# A nanobody against an AraC/XylS-type helix-turn-helix protein

The target is an HTH araC/xylS-type domain-containing protein from unclassified Acidobacteriota, possibly just one domain of it: MELLAMDQRIEKITLMIEENLHRELSLAWLAQAVNLSPSRMRHMFKTEVGITPTQYMQRLRMQRAKELLESTFLQVKEVRCRVGVNDDSHFVQEFKRAYGQTPLRYRTCYLEFMSEHEEFESDSHFRI

Our starting binder is a nanobody, numbered sequentially along its chain: EVQLVESGGGLVQAGGSLRLSCVASGIILNLFLLAWYRQPPGNERDWVATIDGGDTNYADSVKGRFTVSRDNAKNTLYLQMNSLEPEDTATYYCWDGLRKIWGQGTLVTVSS

Predicted complex (target, then binder):
């Protein structure tokens, strides 16, 4: 089965957001990259995706934060910085809204679950 | 393997109802940015509905007739379609927007 692609300009915007999560992105910059006004781009994005570009960016930052909490040993504040969120309180609140737990508790529960259900062996992480 | 699998499509008379299901396997569905799209025969794909946390958004053409919902216990996204019209004939796809995963589609045919 062949998957359907969304509008190429909207797809480009999603990729630009994904590649630049760590920094401040302006709607004007995104719109210019696809030859649209900011207003037109926001409208097309919402029509194609169902939420605004700003909401999309926020959701993607939380998804990326979750992945980093699961796959790395980075401190929570380093995870926050890597996904481009500058405010600790805001980060914790949005992560709880998205995943039901604070970032720290999420990682703790995830690691406990993984240790109970999966053998985990990595020479690079645990050698002395 | 990570998959989204749609079901519940079929042939229905105009004015009828169908409920589509999208079941995720290999992952737990995100709490945010799940959507339904449709592709009418010979036409481009159209956005139908999005559920994003507790918020729902609908295309004008389906507002009041379609309802998107999620059952977290069953790891399933639903689309309830009421008052179906021949113009609703399409292949319907579910989409996890954060993981960029599409389902394979389920065909809905509305006869007049």
């Amino acid at each position: 089965m062949e998957l359907l692609a969304m509008d190429q300009r909207i797809e480009k915007i999603t990729l630009m957001i994904e590649e630049n999560l760590h920094r401040e992105l302006s709607l004007a910059w995104l719109a210019q990259a696809v030859n649209l006004s900011p207003s037109r781009m926001r409208h097309m994005f919402k029509t194609e995706v169902g939420i605004t570009p700003t909401q999309y960016m926020q959701r993607l930052r939380m998804q990326r934060a979750k992945e980093l909490l699961e796959s790395t040993f980075l401190q929570v504040k380093e995870v926050r910085c890597r996904v481009g969120v500058n405010d600790d309180s805001h980060f914790v609140q949005e992560f709880k809204r998205a995943y039901g737990q604070t970032p720290l508790r999420y990682r703790t529960c995830y690691l406990e679950f993984m240790s109970e259900h999966e053998e985990f062996e990595s020479d690079s992480h645990f050698r002395i | 393997e990570v998959q989204l699998v749609e079901s519940g499509g079929g042939l229905v008379q105009a004015g009828g109802s169908l409920r589509l299901s999208c079941v995720a396997s290999g992952i737990i569905l995100n709490l945010f940015l799940l959507a339904w799209y449709r592709q009418p025969p010979g036409n481009e794909r159209d956005w139908v509905a999005t559920i994003d946390g507790g918020d729902t958004n609908y295309a004008d053409s389906v507002k009041g007739r379609f309802t998107v919902s999620r059952d977290n216990a069953k790891n399933t996204l639903y689309l309830q379609m009421n008052s179906l019209e021949p113009e609703d004939t399409a292949t319907y796809y579910c989409w996890d927007g954060l993981r960029k995963i599409w389902g394979q589609g389920t065909l809905v045919t509305v006869s007049s």

The site on the target takes in the loop from L3 to M6, helical residues from E11 to E18, the stretch from T47 to I51, a helix face from Y56 to K66, and A98 and Y99. Every structure and outcome here is a model's prediction, with no experiment behind it. Substitutions are always in the binder, and each design is compared with the best so far, which we call the template.

## CDR2 and CDR1

We begin in CDR2 with D52E, which ranks lower. The aspartate lies against target I51 and R59 and forms a salt bridge with that arginine. With glutamate, the model cannot place the binder reliably. The charge is the same, so the extra methylene may be more than this spot can accommodate.

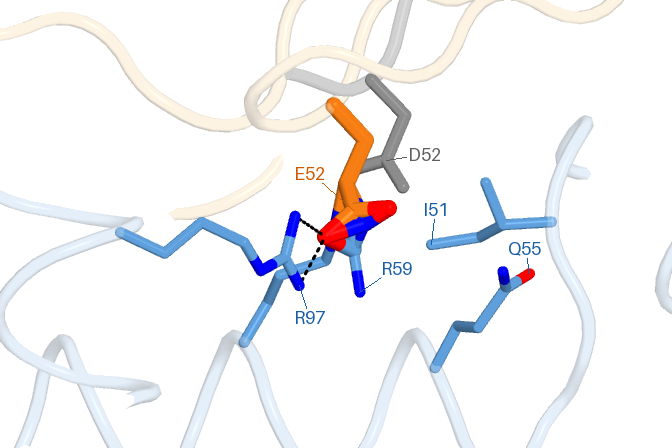
D52E near target I51, Q55 and R59, with the old side chain in gray, the new in orange and target residues in blue. The close-ups each come from a single predicted structure, whose polar contacts are dashed; some don't hold up in repeat predictions, and the text doesn't count them.

In CDR1, N30S with L34T reduces predicted binding. Binder N30 only grazes target Q63, and binder L34 has no lasting contact, yet the pose becomes uncertain. The contacts do not explain this, and we keep the starting template.

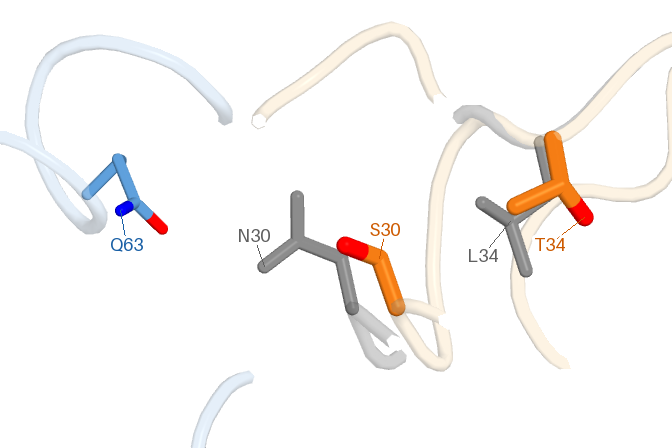
N30S and L34T, with target Q63.

## The CDR loops along the target helices

R99K, in CDR3, ranks far higher. The arginine sits near target K66, a like charge, whereas the lysine just brushes target Q63 and E67. Elsewhere, binder W47, L98 and W102 gain packing on target V49, Y56 and M6 respectively, while binder L31 leaves target A98. Lysine is also positive, so we may be seeing a better fit in this particular setting more than relief from repulsion. This becomes the template.

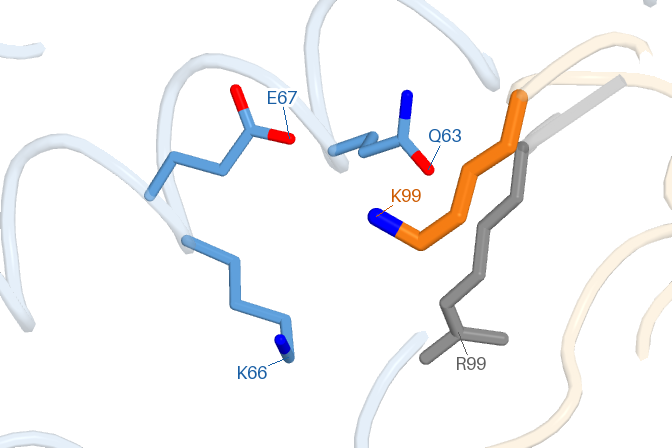
R99K, with target Q63, K66 and E67.

Adding L29S and F32W in CDR1 is computed to be favorable, and both carry forward. Serine lightly touches target K66 and Y99, where leucine had no steady partner. Tryptophan rests on target R59 and A98, as phenylalanine did. A broader ring or a more polar loop edge could help, but we cannot separate the two.

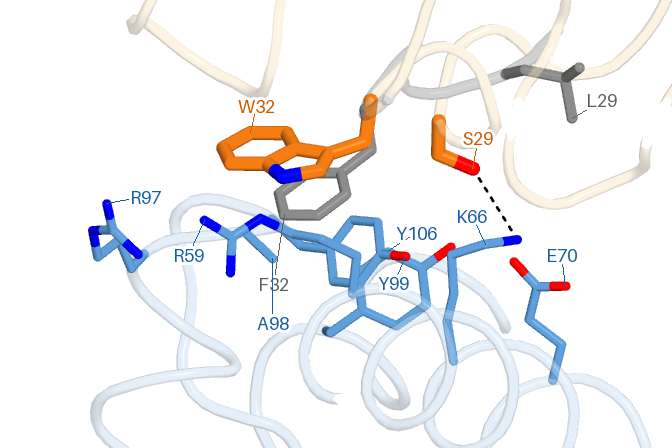
L29S and F32W, with target residues including R59, K66, A98 and Y99.

## The face toward target M6, V49 and R59

D52Q with W95L is expected to reduce affinity sharply. Glutamine removes the charge that pairs with target R59, and leucine replaces the large CDR3 ring covering target M6 and V49. No dependable pose emerges, and either change could be responsible.

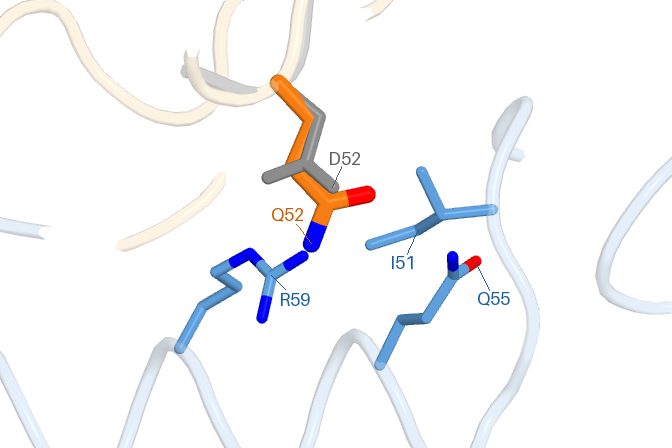
D52Q laid onto the template's pose, with target I51, Q55 and R59.

W95I on its own ranks far lower. Isoleucine keeps no stable contact with the target. The binder's framework loses packing too: Y37 from target M6, and W47 from target E48 and V49. Hydrophobicity alone seems insufficient here, and the tryptophan's bulk probably helps seat its neighbors.

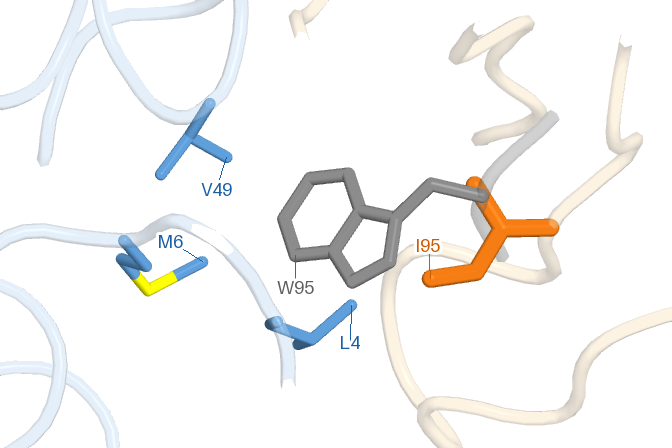
W95I, with target L4, M6 and V49.

## Polar residues around the rim

Predicted binding is greatly reduced by N30D, D52T and K100R together. Position 30 loses its faint touch on target K66. Threonine hydrogen-bonds to target R59, but gives up the salt bridge and the packing on target I51 and R59. In CDR3, arginine retains the salt bridge to target E18 while losing lysine's hydrogen bond and packing with target T14. Keeping some polar contacts is apparently not enough, though no single substitution can be blamed.

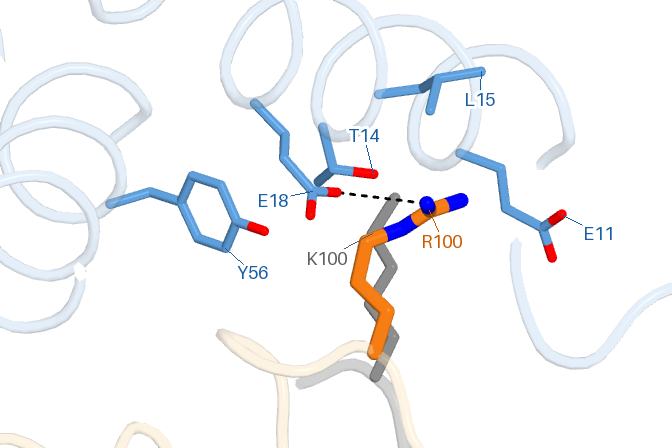
K100R, with target residues including T14 and E18.

The pair N30Q and K100N is computed to be unfavorable. Glutamine skims target A98, Y99 and G100 instead of K66. Asparagine, short and neutral, hardly reaches target E18 and leaves T14 altogether, a plausible cost. Binder Y37 also loses target M6, and binder D55 loses a salt bridge to target R97.

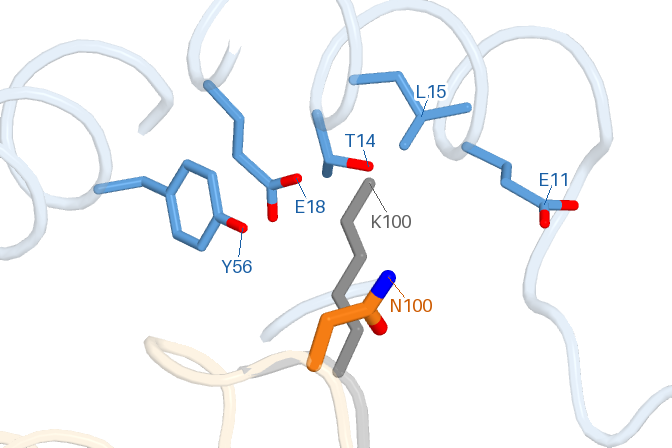
K100N, with target residues including T14 and E18.

Back in CDR1, S29R ranks lower. Serine's light contacts with target K66 and Y99 give way to equally light ones with K66 and F113. Binder R45 gains packing on target A5, but the bridge from binder D55 to target R97 disappears. A long, positive side chain may sit poorly beside the target's lysine. The template stays as it is.

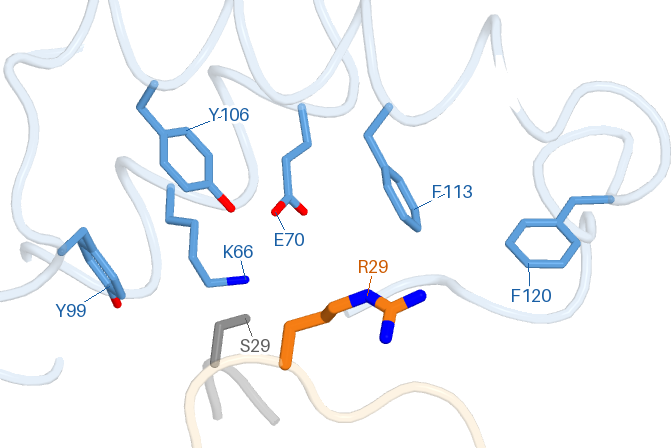
S29R, with target residues including K66, Y99 and F113.

## Around target G50, Y56 and R59

Combining N57G in CDR2 with L98I in CDR3 is strongly unfavorable in the calculation. Glycine has no side chain to replace asparagine's hydrogen bond to the backbone of target G50. Isoleucine still meets target R59, L60 and Q63 but misses Y56, perhaps because it branches closer to the backbone than leucine. Both losses could matter.

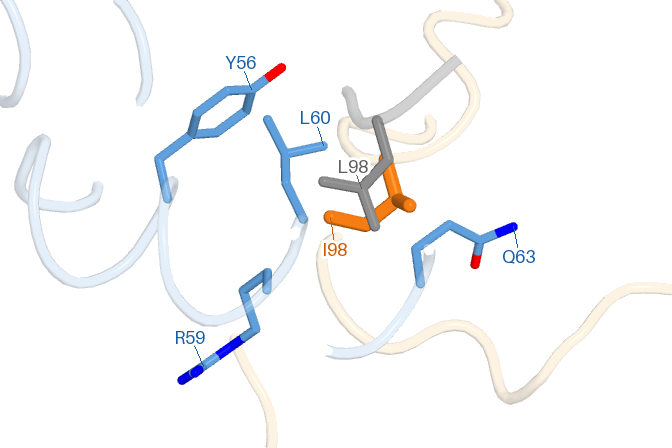
L98I, with target Y56, R59, L60 and Q63.

With W32F, D52V and G53F, the design ranks far lower, and its placement is unresolved. Phenylalanine at 32 restores the starting residue against target R59 and A98. Valine cannot form a salt bridge with R59, and position 53, previously without a steady contact, acquires a bulky ring. The lost charge is a reasonable suspect, but crowding is possible too.

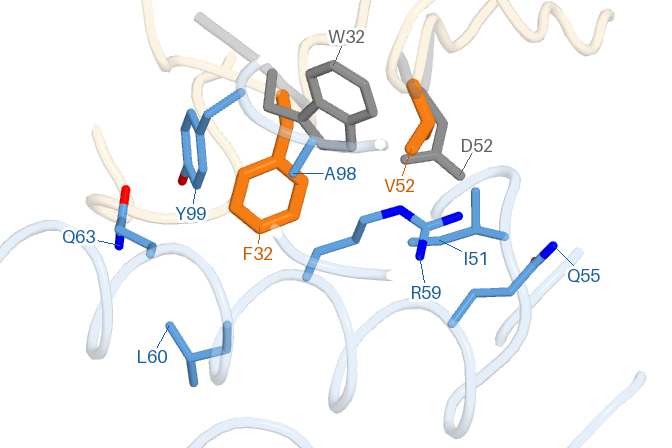
W32F and D52V laid onto the template's pose, with target residues including I51, R59 and A98.

Now take W32M, L34M and K99R, which together improve predicted binding and give us a new template. Methionine at 32 packs on target R59 and A98 as tryptophan did, so an aromatic ring appears unnecessary. Position 34 has no steady target contact before or after. Arginine trades lysine's light touch on target Q63 and E67 for its old place near K66, and binder D55 loses its bridge to target R97. These contacts do not account for the gain, but they caution us against treating lysine at 99 as a general rule.

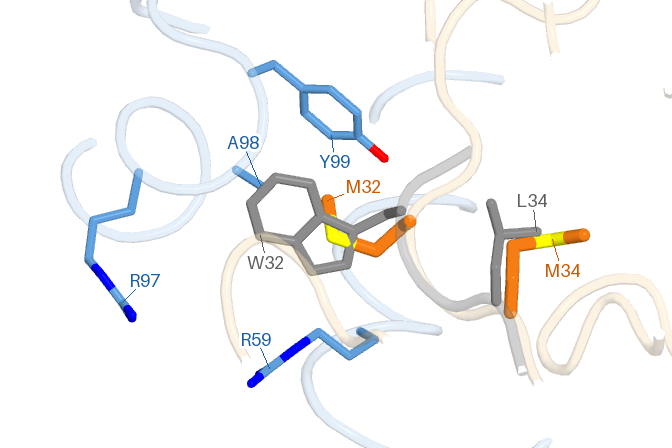
W32M and L34M, with target R59, R97, A98 and Y99.

## CDR3 and the neighboring hydrophobic contacts

A large drop in affinity is expected for S29G with R99P. Glycine grazes target K66, where serine in this template has no steady contact. Proline lies away from K66, packing on target T14, L15 and E18 in a shifted pose. Binder N30, T50 and Y93 lose their packing on target Y99, G50 and L4 respectively. Both substitutions alter backbone flexibility, which may explain the rearrangement.

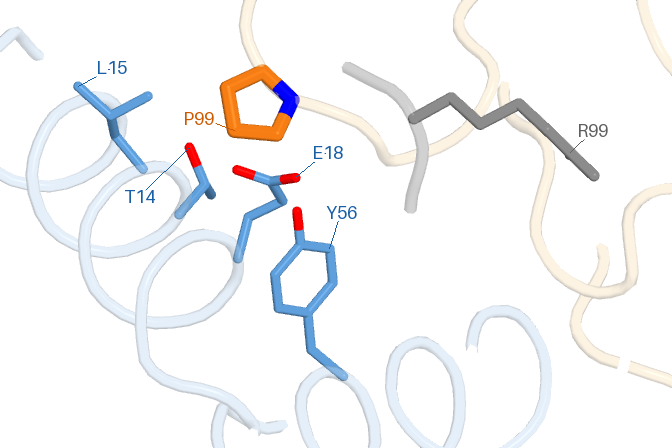
R99P, with the old binder laid onto the new pose and target T14, L15, E18 and Y56 shown.

T50F, W95L and R99E together rank far lower and leave the binding mode uncertain. In CDR2, threonine hydrogen-bonds to the backbone of target V49 and fits against G50; phenylalanine is much larger and lacks the hydroxyl. Leucine shrinks the side chain covering target M6 and V49. Glutamate might in principle attract target K66, but any benefit is hidden in this combination.

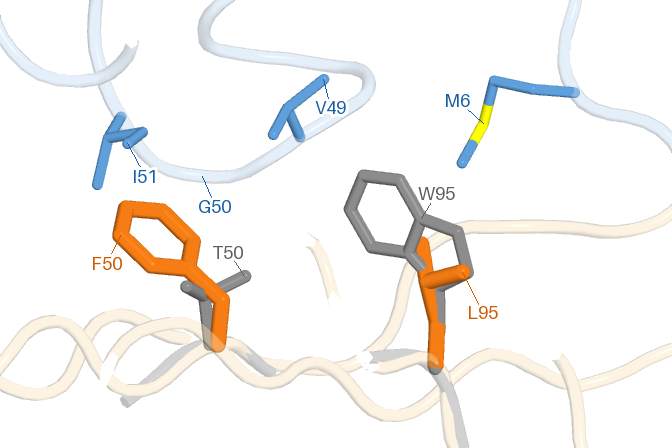
T50F and W95L laid onto the template's pose, with target M6, V49, G50 and I51.

For N30R, G97Y and K100L, predicted binding is much reduced, with no convincing pose. In the template, binder N30 rests on target Y99, the backbone of binder G97 hydrogen-bonds to target Y56, and binder K100 engages target T14 and E18. Arginine and tyrosine may crowd their positions, while leucine can make neither of lysine's polar interactions.

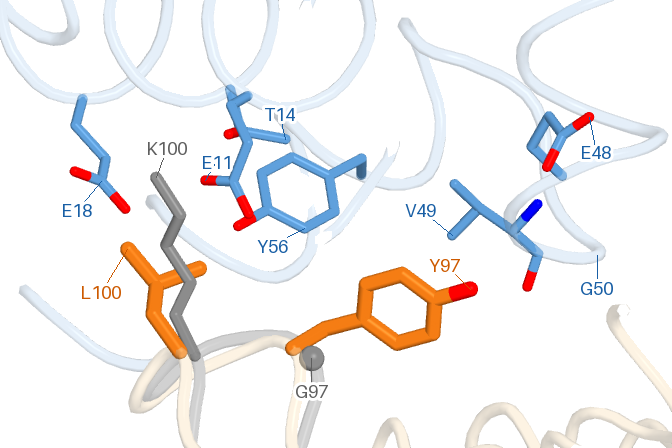
G97Y and K100L laid onto the template's pose, with target residues including T14, E18 and Y56.

The single CDR1 substitution L33G is computed to be strongly unfavorable. Leucine packs on target I51 and Y56, and without it the model settles on no clear pose. Glycine probably leaves that hydrophobic surface uncovered and may loosen the loop.

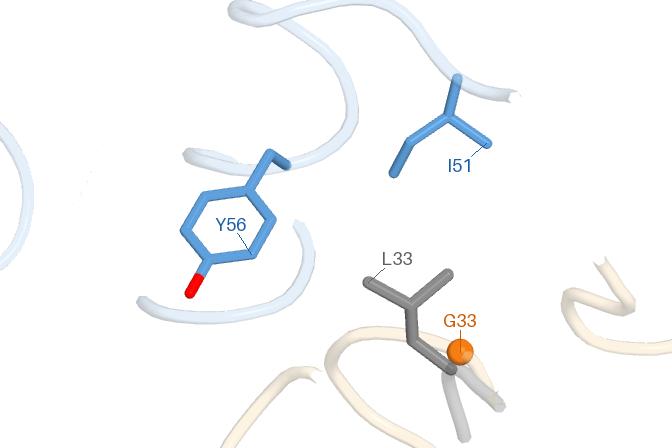
L33G laid onto the template's pose, with target I51 and Y56.

## What this surface asks of a binder

The best design comes from the W32M, L34M and K99R step. Its net changes from the start are L29S, F32M and L34M, it ranks far higher than the starting nanobody, and its interface is predicted with confidence.

Its sequence is: EVQLVESGGGLVQAGGSLRLSCVASGIISNLMLMAWYRQPPGNERDWVATIDGGDTNYADSVKGRFTVSRDNAKNTLYLQMNSLEPEDTATYYCWDGLRKIWGQGTLVTVSS

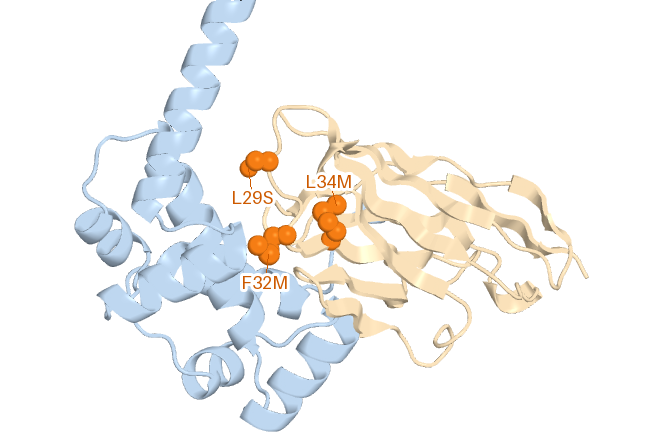
The final complex, with the target in pale blue, the binder in pale orange and side chains that differ from the start as orange spheres.

The predictions favor a large aromatic at binder 95 over target M6 and V49, leucine at 33 against target I51 and Y56, and a short acidic side chain at 52 facing target R59. Single substitutions support each of these. Binder framework residues Y37, R45, W47, Y93 and W102 extend the interface over the target's L3–M6 and E48–G50 stretches.

Less directly, from combined substitutions, they favor keeping lysine at binder 100 for target T14 and E18, leucine at 98 and glycine at 97 by target Y56, and threonine at 50 and asparagine at 57 for hydrogen bonds to the target's backbone. Binder 32 accepts aromatic or flexible hydrophobic side chains, and 99 accepts lysine or arginine depending on its surroundings.

In these models, the things to avoid are shrinking the hydrophobic side chains at binder 33 and 95, lengthening or neutralizing the aspartate at 52, and placing arginine at 29 beside target K66.